Case Study: A Two-Helix Minibinder on the Surface of Interleukin 26

The target is interleukin 26, a cytokine, here from a cyprinoid fish. The binder covers a patch built from several helices and one exposed loop. The loop offers proline, phenylalanine and asparagine alongside a prominent arginine. The helices offer a mostly charged and polar face, rich in lysine and arginine but with an acidic spot near one end, and a small greasy strip of valine and isoleucine. A good partner must therefore answer charge in some places and grease in others. Everything reported here, structures and binding effects alike, is computed; nothing has been measured.

Target sequence: MRIVTLLTLCAVLWCSQGRKQEECLNQHITPPMIKDMMETSELIQKSLPKDNAPFHRILGKLKNCSKKLNVADFKRILEIYNEHVFQKLWKNNSQQLPKMFMGSFLRLKYKMEICETEGSQTLSLCGEENLKTIEDTIKMLQPKSLLKAQSEFRQVLVWISIAMDKSRTHEIH

Starting binder sequence: NILEELDEILDVLDDILEILHEILDALEEANREGGSPEIERAIEAVKAAIRATSSVNYEVMQLSYDVELLQHYQEKQ

The binder, 77 residues long, uses two helices. In the starting model, helix 1 works mainly on the loop: Asp7, Asp11 and Asp14 all form salt bridges with the target's Arg57. Helix 2 runs from the loop to the helical face, where Glu68 hydrogen-bonds to the target's Gln155 and Trp159, and Lys76 pairs with Asp165. Each trial alters the parent, the best design so far, and a variant replaces the parent only if it is predicted to bind better.

In trial 1, the Leu10His + Lys76Arg variant's affinity for the target is estimated to be close to that of the parent, which stays. On helix 1, His10 still rests against the target's Arg57, as Leu10 did. Near the end of helix 2, Arg76 keeps the salt bridge with Asp165 but loses touch with Thr169. The likely reason for the small effect is that arginine preserves lysine's positive charge.

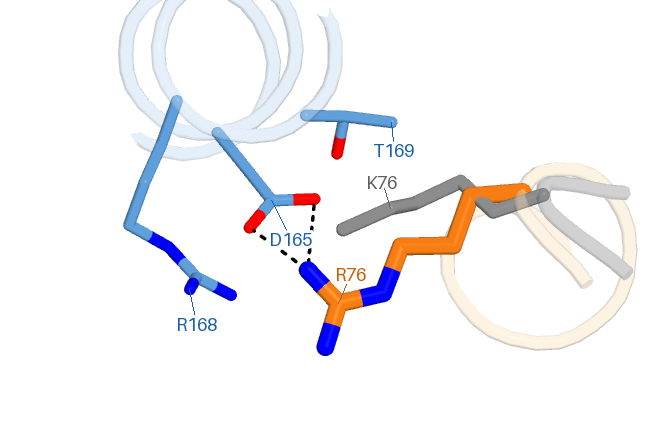
Lys76Arg near the target's Asp165, Arg168 and Thr169, with the old side chain gray, the new one orange and the target blue. These views use one predicted model apiece and draw its polar contacts as dashes; the discussion ignores those that don't recur across predictions.

In trial 2, against the parent, the Glu68Ser variant loses on predicted affinity by a large margin. Glu68, on helix 2, hydrogen-bonds to the target's Gln155 and Trp159 and lies against Val158 and Ile162. Ser68 only grazes Val158, presumably because it is too short to replace those contacts. Contacts that His21 and Ile50 make with Asn52 also vanish.

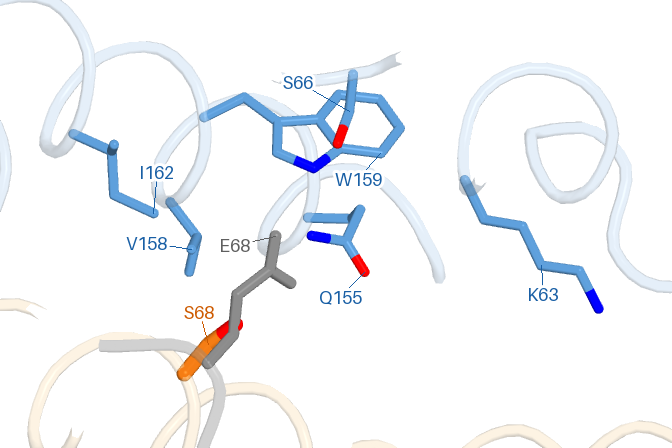
Glu68Ser among the target's Lys63, Ser66, Gln155, Val158, Trp159 and Ile162.

In trial 3, according to the structural model, Asp11Gln + Ile50Tyr decreases binding to the target. On helix 1, Asp11 has a salt bridge with Arg57, while the uncharged Gln11 makes only slight contact with Arg57 and His56. On helix 2, Ile50 sits against Asn52; Tyr50 instead contacts Asp51 and hydrogen-bonds to the backbone of Asn52. Losing the charge pair may matter, but the trial does not separate the two mutations.

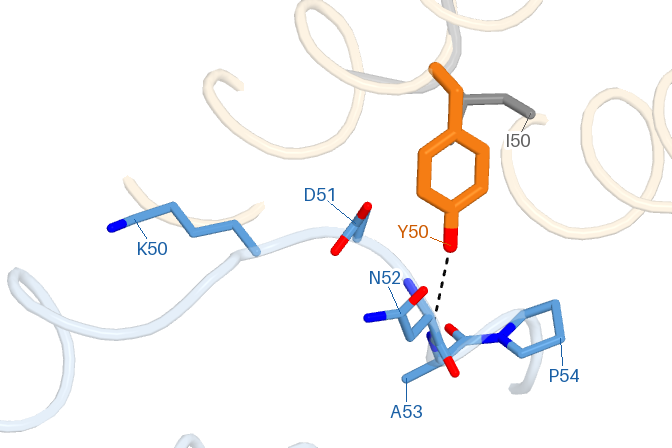
Ile50Tyr beside the target's Lys50, Asp51, Asn52, Ala53 and Pro54.

In trial 4, the Ile19Ala + Tyr65Gln variant is predicted to bind the target better, and it becomes the new parent. Residue 19, on helix 1, has no lasting contact with the target before or after. On helix 2, Tyr65 lies against Arg154 and Gln155; Gln65 keeps both contacts, adds Val158 and gains a hydrogen bond to Arg154. A polar side chain plausibly suits this polar spot, though the mutations were not tested apart.

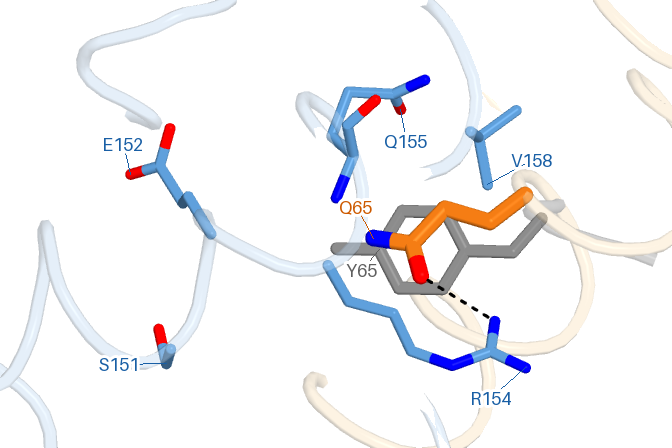
Tyr65Gln near the target's Ser151, Glu152, Arg154, Gln155 and Val158.

Here is what Asp66Glu is predicted to do in trial 5: it keeps affinity about unchanged. Asp66, on helix 2, holds a salt bridge with the target's Arg154, and Glu66 holds it too. The shared negative charge probably explains the similar result. The longer acid also comes near the target's Glu42, a like charge, and Glu68 loses its contact with Val158. The parent stays.

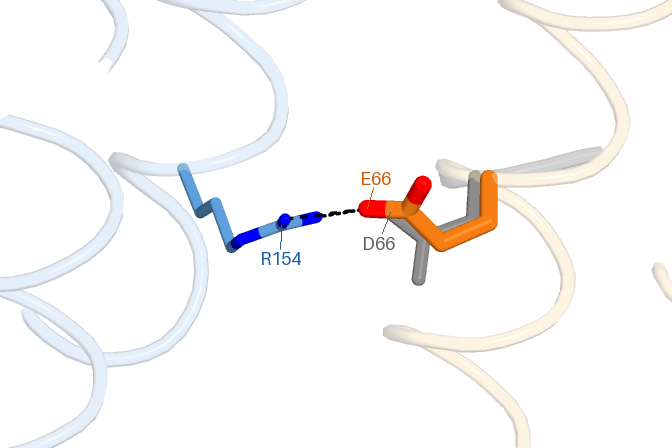
Asp66Glu facing the target's Arg154.

In trial 6, the Asp7Trp variant's affinity for the target is estimated to be close to that of the parent. Asp7, near the start of helix 1, meets Arg57 twice, through a salt bridge and through a hydrogen bond from its own backbone. Trp7 gives up both and lies against Lys63 instead. The new contact may offset the lost ones; in any case, the model does not depend on an acid here.

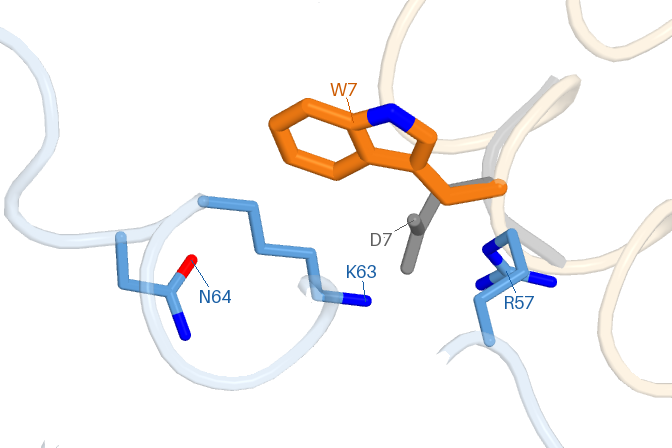
Asp7Trp near the target's Arg57, Lys63 and Asn64.

In trial 7, against the parent, the Asp11Asn + Asn57Phe variant wins on predicted affinity and becomes the new parent. On helix 1, Asn11 trades the salt bridge with Arg57 for a hydrogen bond to it and also rests on His56. On helix 2, Asn57 has only slight contact with Asn52 and Lys148, whereas Phe57 lies against Asn52 and Arg57. The larger aromatic surface may help, but the gain belongs to the pair.

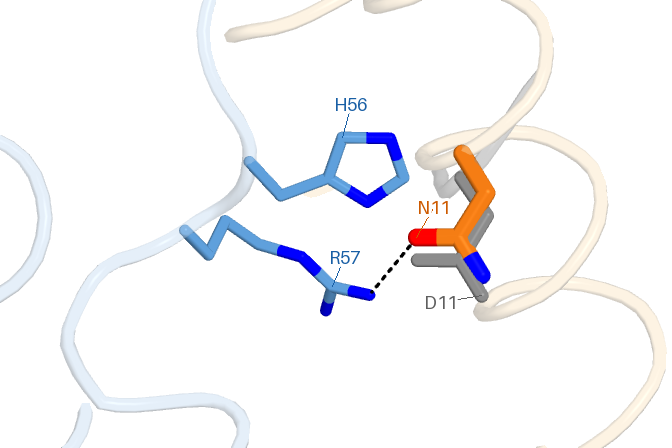
Asp11Asn beside the target's His56 and Arg57.

In trial 8, according to the structural model, Arg51Tyr leaves binding to the target about unaffected. Arg51, at the loop end of helix 2, touches Lys50, and Tyr51 does the same. New hydrogen bonds appear from His21 to Asp51 and from Tyr58 to Asn52, yet the predicted affinity hardly moves, and the contacts do not say why. The parent stays.

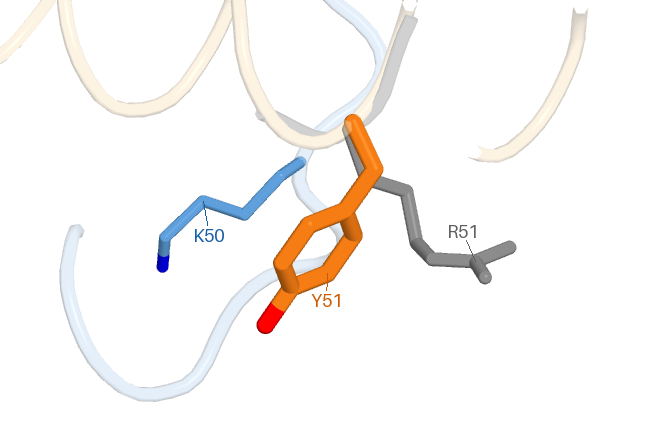
Arg51Tyr next to the target's Lys50.

In trial 9, the Leu10Arg + Gln65Arg variant is predicted to bind the target far worse. In the parent, Leu10 on helix 1 lies against Arg57, and Gln65 on helix 2 hydrogen-bonds to Arg154. Both mutations bring a positive charge towards a target arginine, so repulsion is a reasonable suspicion. The model cannot settle on a placement for this variant, so there are no reliable new contacts to read, and the two effects cannot be separated.

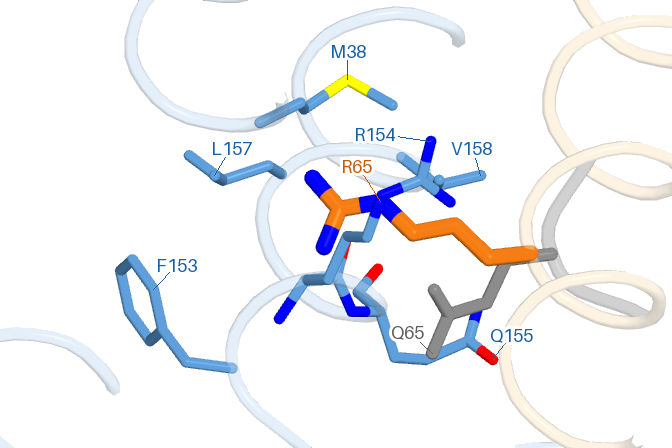
Gln65Arg, laid onto the parent's pose, near the target's Met38, Phe153, Arg154, Gln155, Leu157 and Val158.

Here is what Glu68Tyr is predicted to do in trial 10: it lowers affinity by a large amount. In this parent, Glu68 has a salt bridge with the target's Lys63 as well as hydrogen bonds to Gln155 and Trp159. Tyrosine is bulkier and carries no negative charge to pair with the lysine, a likely part of the loss. The modelled placement is too uncertain to show what Tyr68 would touch.

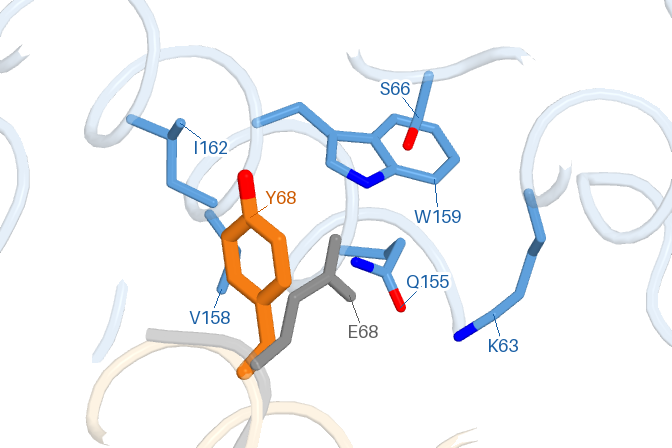
Glu68Tyr, laid onto the parent's pose, with the target's Lys63, Ser66, Gln155, Val158, Trp159 and Ile162.

In trial 11, the Phe57Tyr + Lys76Arg variant's affinity for the target is estimated to be close to that of the parent, which stays. On helix 2, Tyr57 keeps its contact with Asn52 but loses Arg57. Arg76, further along, keeps the salt bridge with Asp165 and again loses Thr169. Both mutations preserve the broad character of the side chain, aromatic in one case and positive in the other, which may be why little changes.

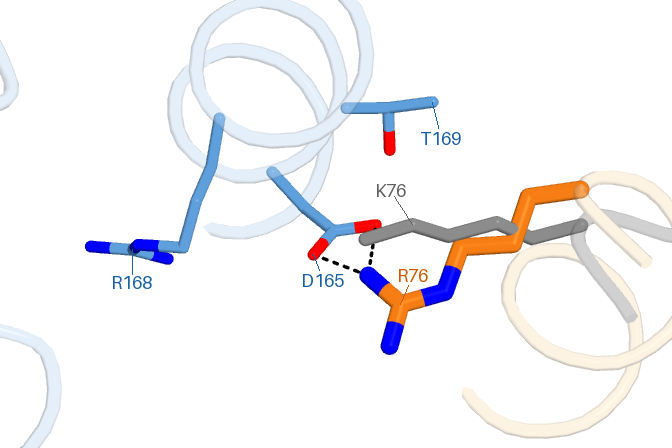
Lys76Arg, tried with Phe57Tyr, near the target's Asp165, Arg168 and Thr169.

In trial 12, against the parent, the Asp14Tyr + Tyr73Lys variant loses heavily on predicted affinity. Asp14, on helix 1, pairs with Lys148, hydrogen-bonds to Asn52 and touches His56. Tyr14 lies against Pro54, Phe55 and His56 but cannot form the salt bridge. On helix 2, Tyr73 rests on Asp165, while Lys73 finds no lasting partner. The lost charge pair probably contributes, although the trial cannot divide the blame.

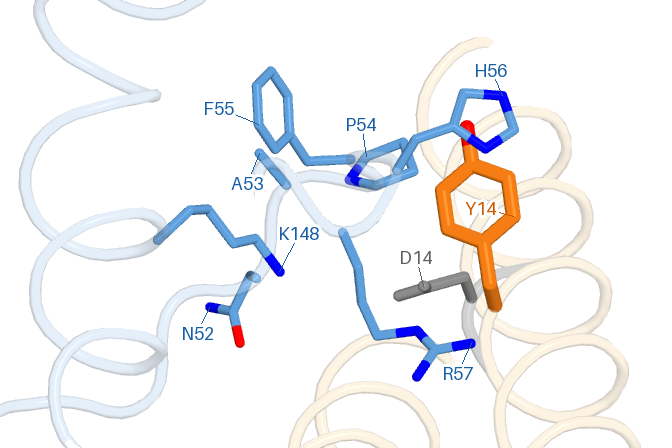
Asp14Tyr among the target's Asn52, Ala53, Pro54, Phe55, His56, Arg57 and Lys148.

In trial 13, according to the structural model, Glu18Ile increases binding to the target, and the variant becomes the new parent. Glu18, on helix 1, has only slight contact with the target's Pro54. Ile18 lies against both Pro54 and Phe55. A greasy side chain probably suits these nonpolar neighbors better than a charged one. Arg51 loses its contact with Lys50, evidently at little cost.

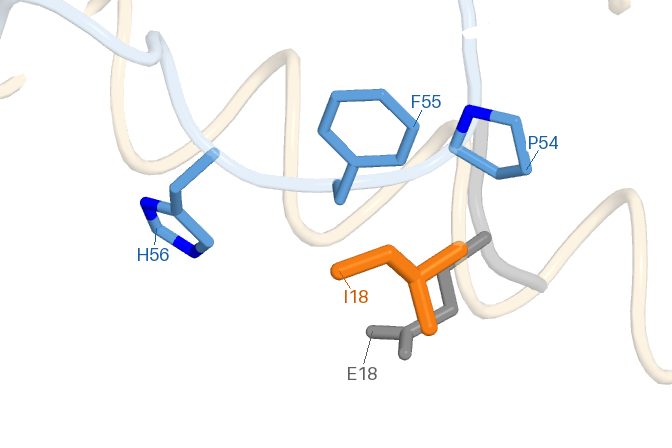
Glu18Ile facing the target's Pro54, Phe55 and His56.

In trial 14, the Tyr58Leu + Glu68Leu variant is predicted to bind the target far worse. Both positions are on helix 2. Tyr58 touches Gln45, Lys50 and Asn52 and hydrogen-bonds to the backbone of Asn52; Glu68 holds its salt bridge with Lys63 and its hydrogen bonds to Gln155 and Trp159. Neither leucine can replace this polar bonding, the likely problem. The binder shifts in the model, and neither new side chain keeps a lasting contact.

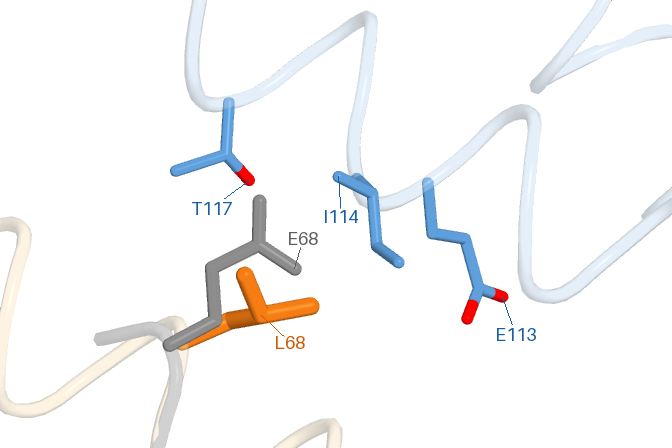
Glu68Leu, with the old binder laid onto the new pose, near the target's Glu113, Ile114 and Thr117.

Here is what Ser64Asp is predicted to do in trial 15: it keeps affinity about unchanged. Ser64, on helix 2, only brushes the target's Lys63, while Asp64 forms a salt bridge with it. That lysine already pairs with Glu68, so a second acid may add little. Gln65 also loses its contact with Val158. The parent stays.

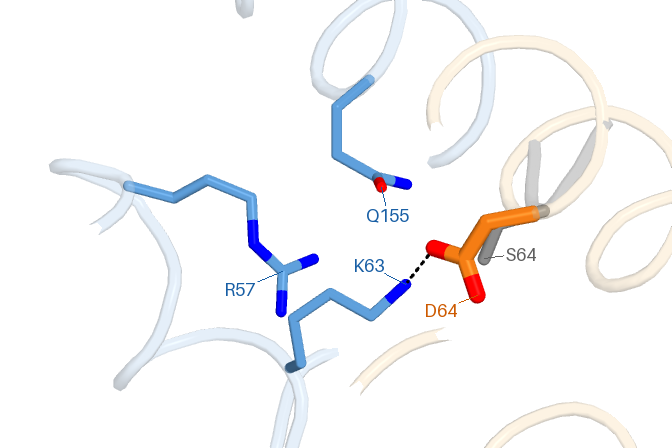
Ser64Asp near the target's Arg57, Lys63 and Gln155.

In trial 16, the Asp7Arg + Glu68Asn variant's affinity for the target is estimated to be far lower than that of the parent. On helix 1, Asp7 pairs with Arg57, and an arginine there would set like charges against each other. On helix 2, Asn68 lacks the charge that Glu68 offers Lys63. Either could hurt, but the variant has no dependable modelled placement, and the mutations came together.

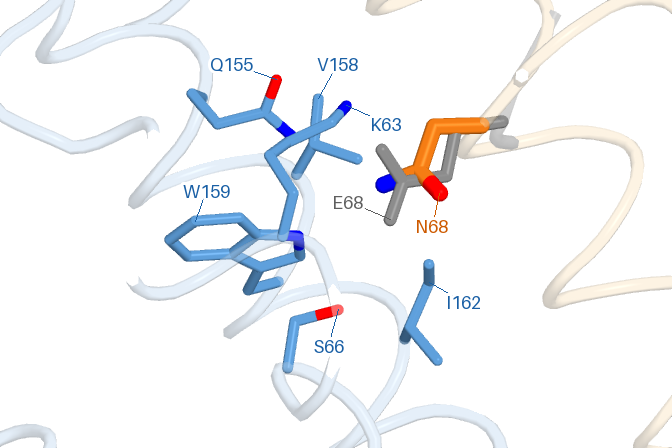
Glu68Asn, laid onto the parent's pose, with the target's Lys63, Ser66, Gln155, Val158, Trp159 and Ile162.

In trial 17, against the parent, the Asp14Asn variant loses on predicted affinity. Asp14 pairs with Lys148, hydrogen-bonds to Asn52 and to the backbone of Arg57, and touches Phe55 and His56. Asn14 keeps the contact with His56 and hydrogen-bonds to the backbone of Phe55, but the salt bridge is gone. The missing negative charge is the likeliest cause.

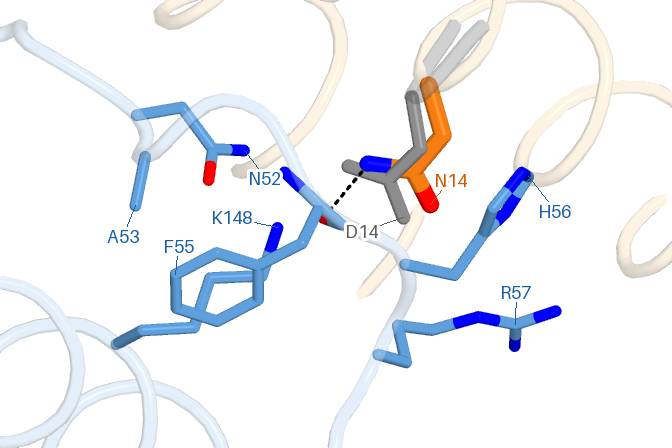
Asp14Asn among the target's Asn52, Ala53, Phe55, His56, Arg57 and Lys148.

In trial 18, according to the structural model, Ser54Leu decreases binding to the target. Ser54, on helix 2, touches Lys50, Asp51 and Asn52 and hydrogen-bonds to the backbone of Asn52. Leu54 still lies against Lys50 and Asp51 but, being nonpolar, cannot make that hydrogen bond. Leu17 and Phe57 lose their contacts with Asn52 as well.

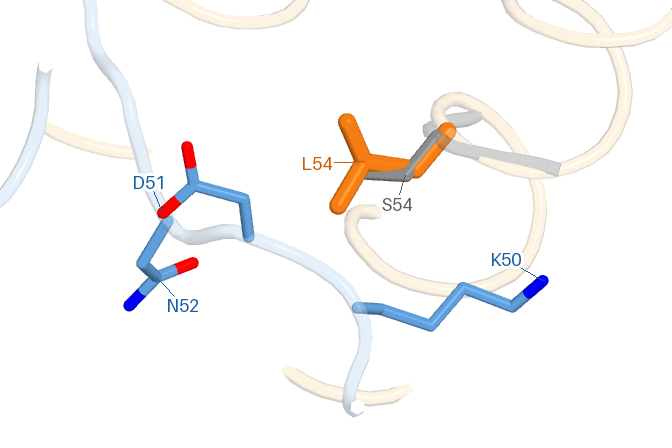
Ser54Leu beside the target's Lys50, Asp51 and Asn52.

The best design overall is therefore the parent set in trial 13. It carries Ile19Ala, Tyr65Gln, Asp11Asn, Asn57Phe and Glu18Ile, and its predicted affinity is far higher than that of the starting binder.

Final binder sequence: NILEELDEILNVLDDILIALHEILDALEEANREGGSPEIERAIEAVKAAIRATSSVFYEVMQLSQDVELLQHYQEKQ

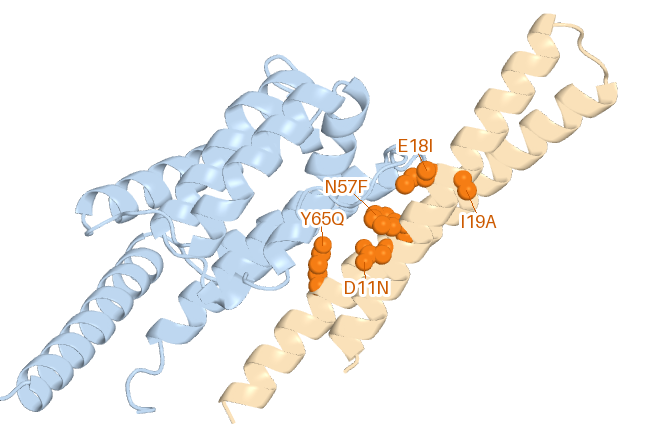
The whole final complex, with the target pale blue, the binder pale orange and the side chains that differ from the start shown as orange spheres.

What does this target want from a binder? Above all, the predictions favor glutamate at position 68, where it meets Lys63, Gln155 and Trp159 together. Serine and tyrosine, each tried alone, are far worse, and leucine and asparagine sit in far worse pairs. Position 14 favors aspartate, which answers Lys148; even the closely similar asparagine costs affinity.

Around the loop, the predictions favor a greasy side chain at position 18, against Pro54 and Phe55, and a small polar one at position 54, bonded to the backbone of Asn52. An aromatic residue at 57 and asparagine at 11 belong to an improved pair, so their separate worth is unknown. Tyr58 also appears valuable, though it was replaced only alongside Glu68.

On the helical face, glutamine at 65 suits Arg154 and its neighbors, with the caution that it arrived together with Ile19Ala. An acid at 66, aspartate or glutamate, keeps a salt bridge with Arg154. A positive residue at 76 serves Asp165, and lysine and arginine look interchangeable. Position 7 tolerates tryptophan, and position 51 accepts tyrosine.

The main thing to avoid is trading away a charge or hydrogen bond that already has a partner: new nonpolar contacts did not make up for it at positions 14 and 54. Added positive charge near Arg57 and Arg154 is also best avoided, since both pairs of mutations that brought it are predicted to be far worse, though neither pair isolates the cause. Finally, a new salt bridge is no guarantee of gain, as position 64 shows.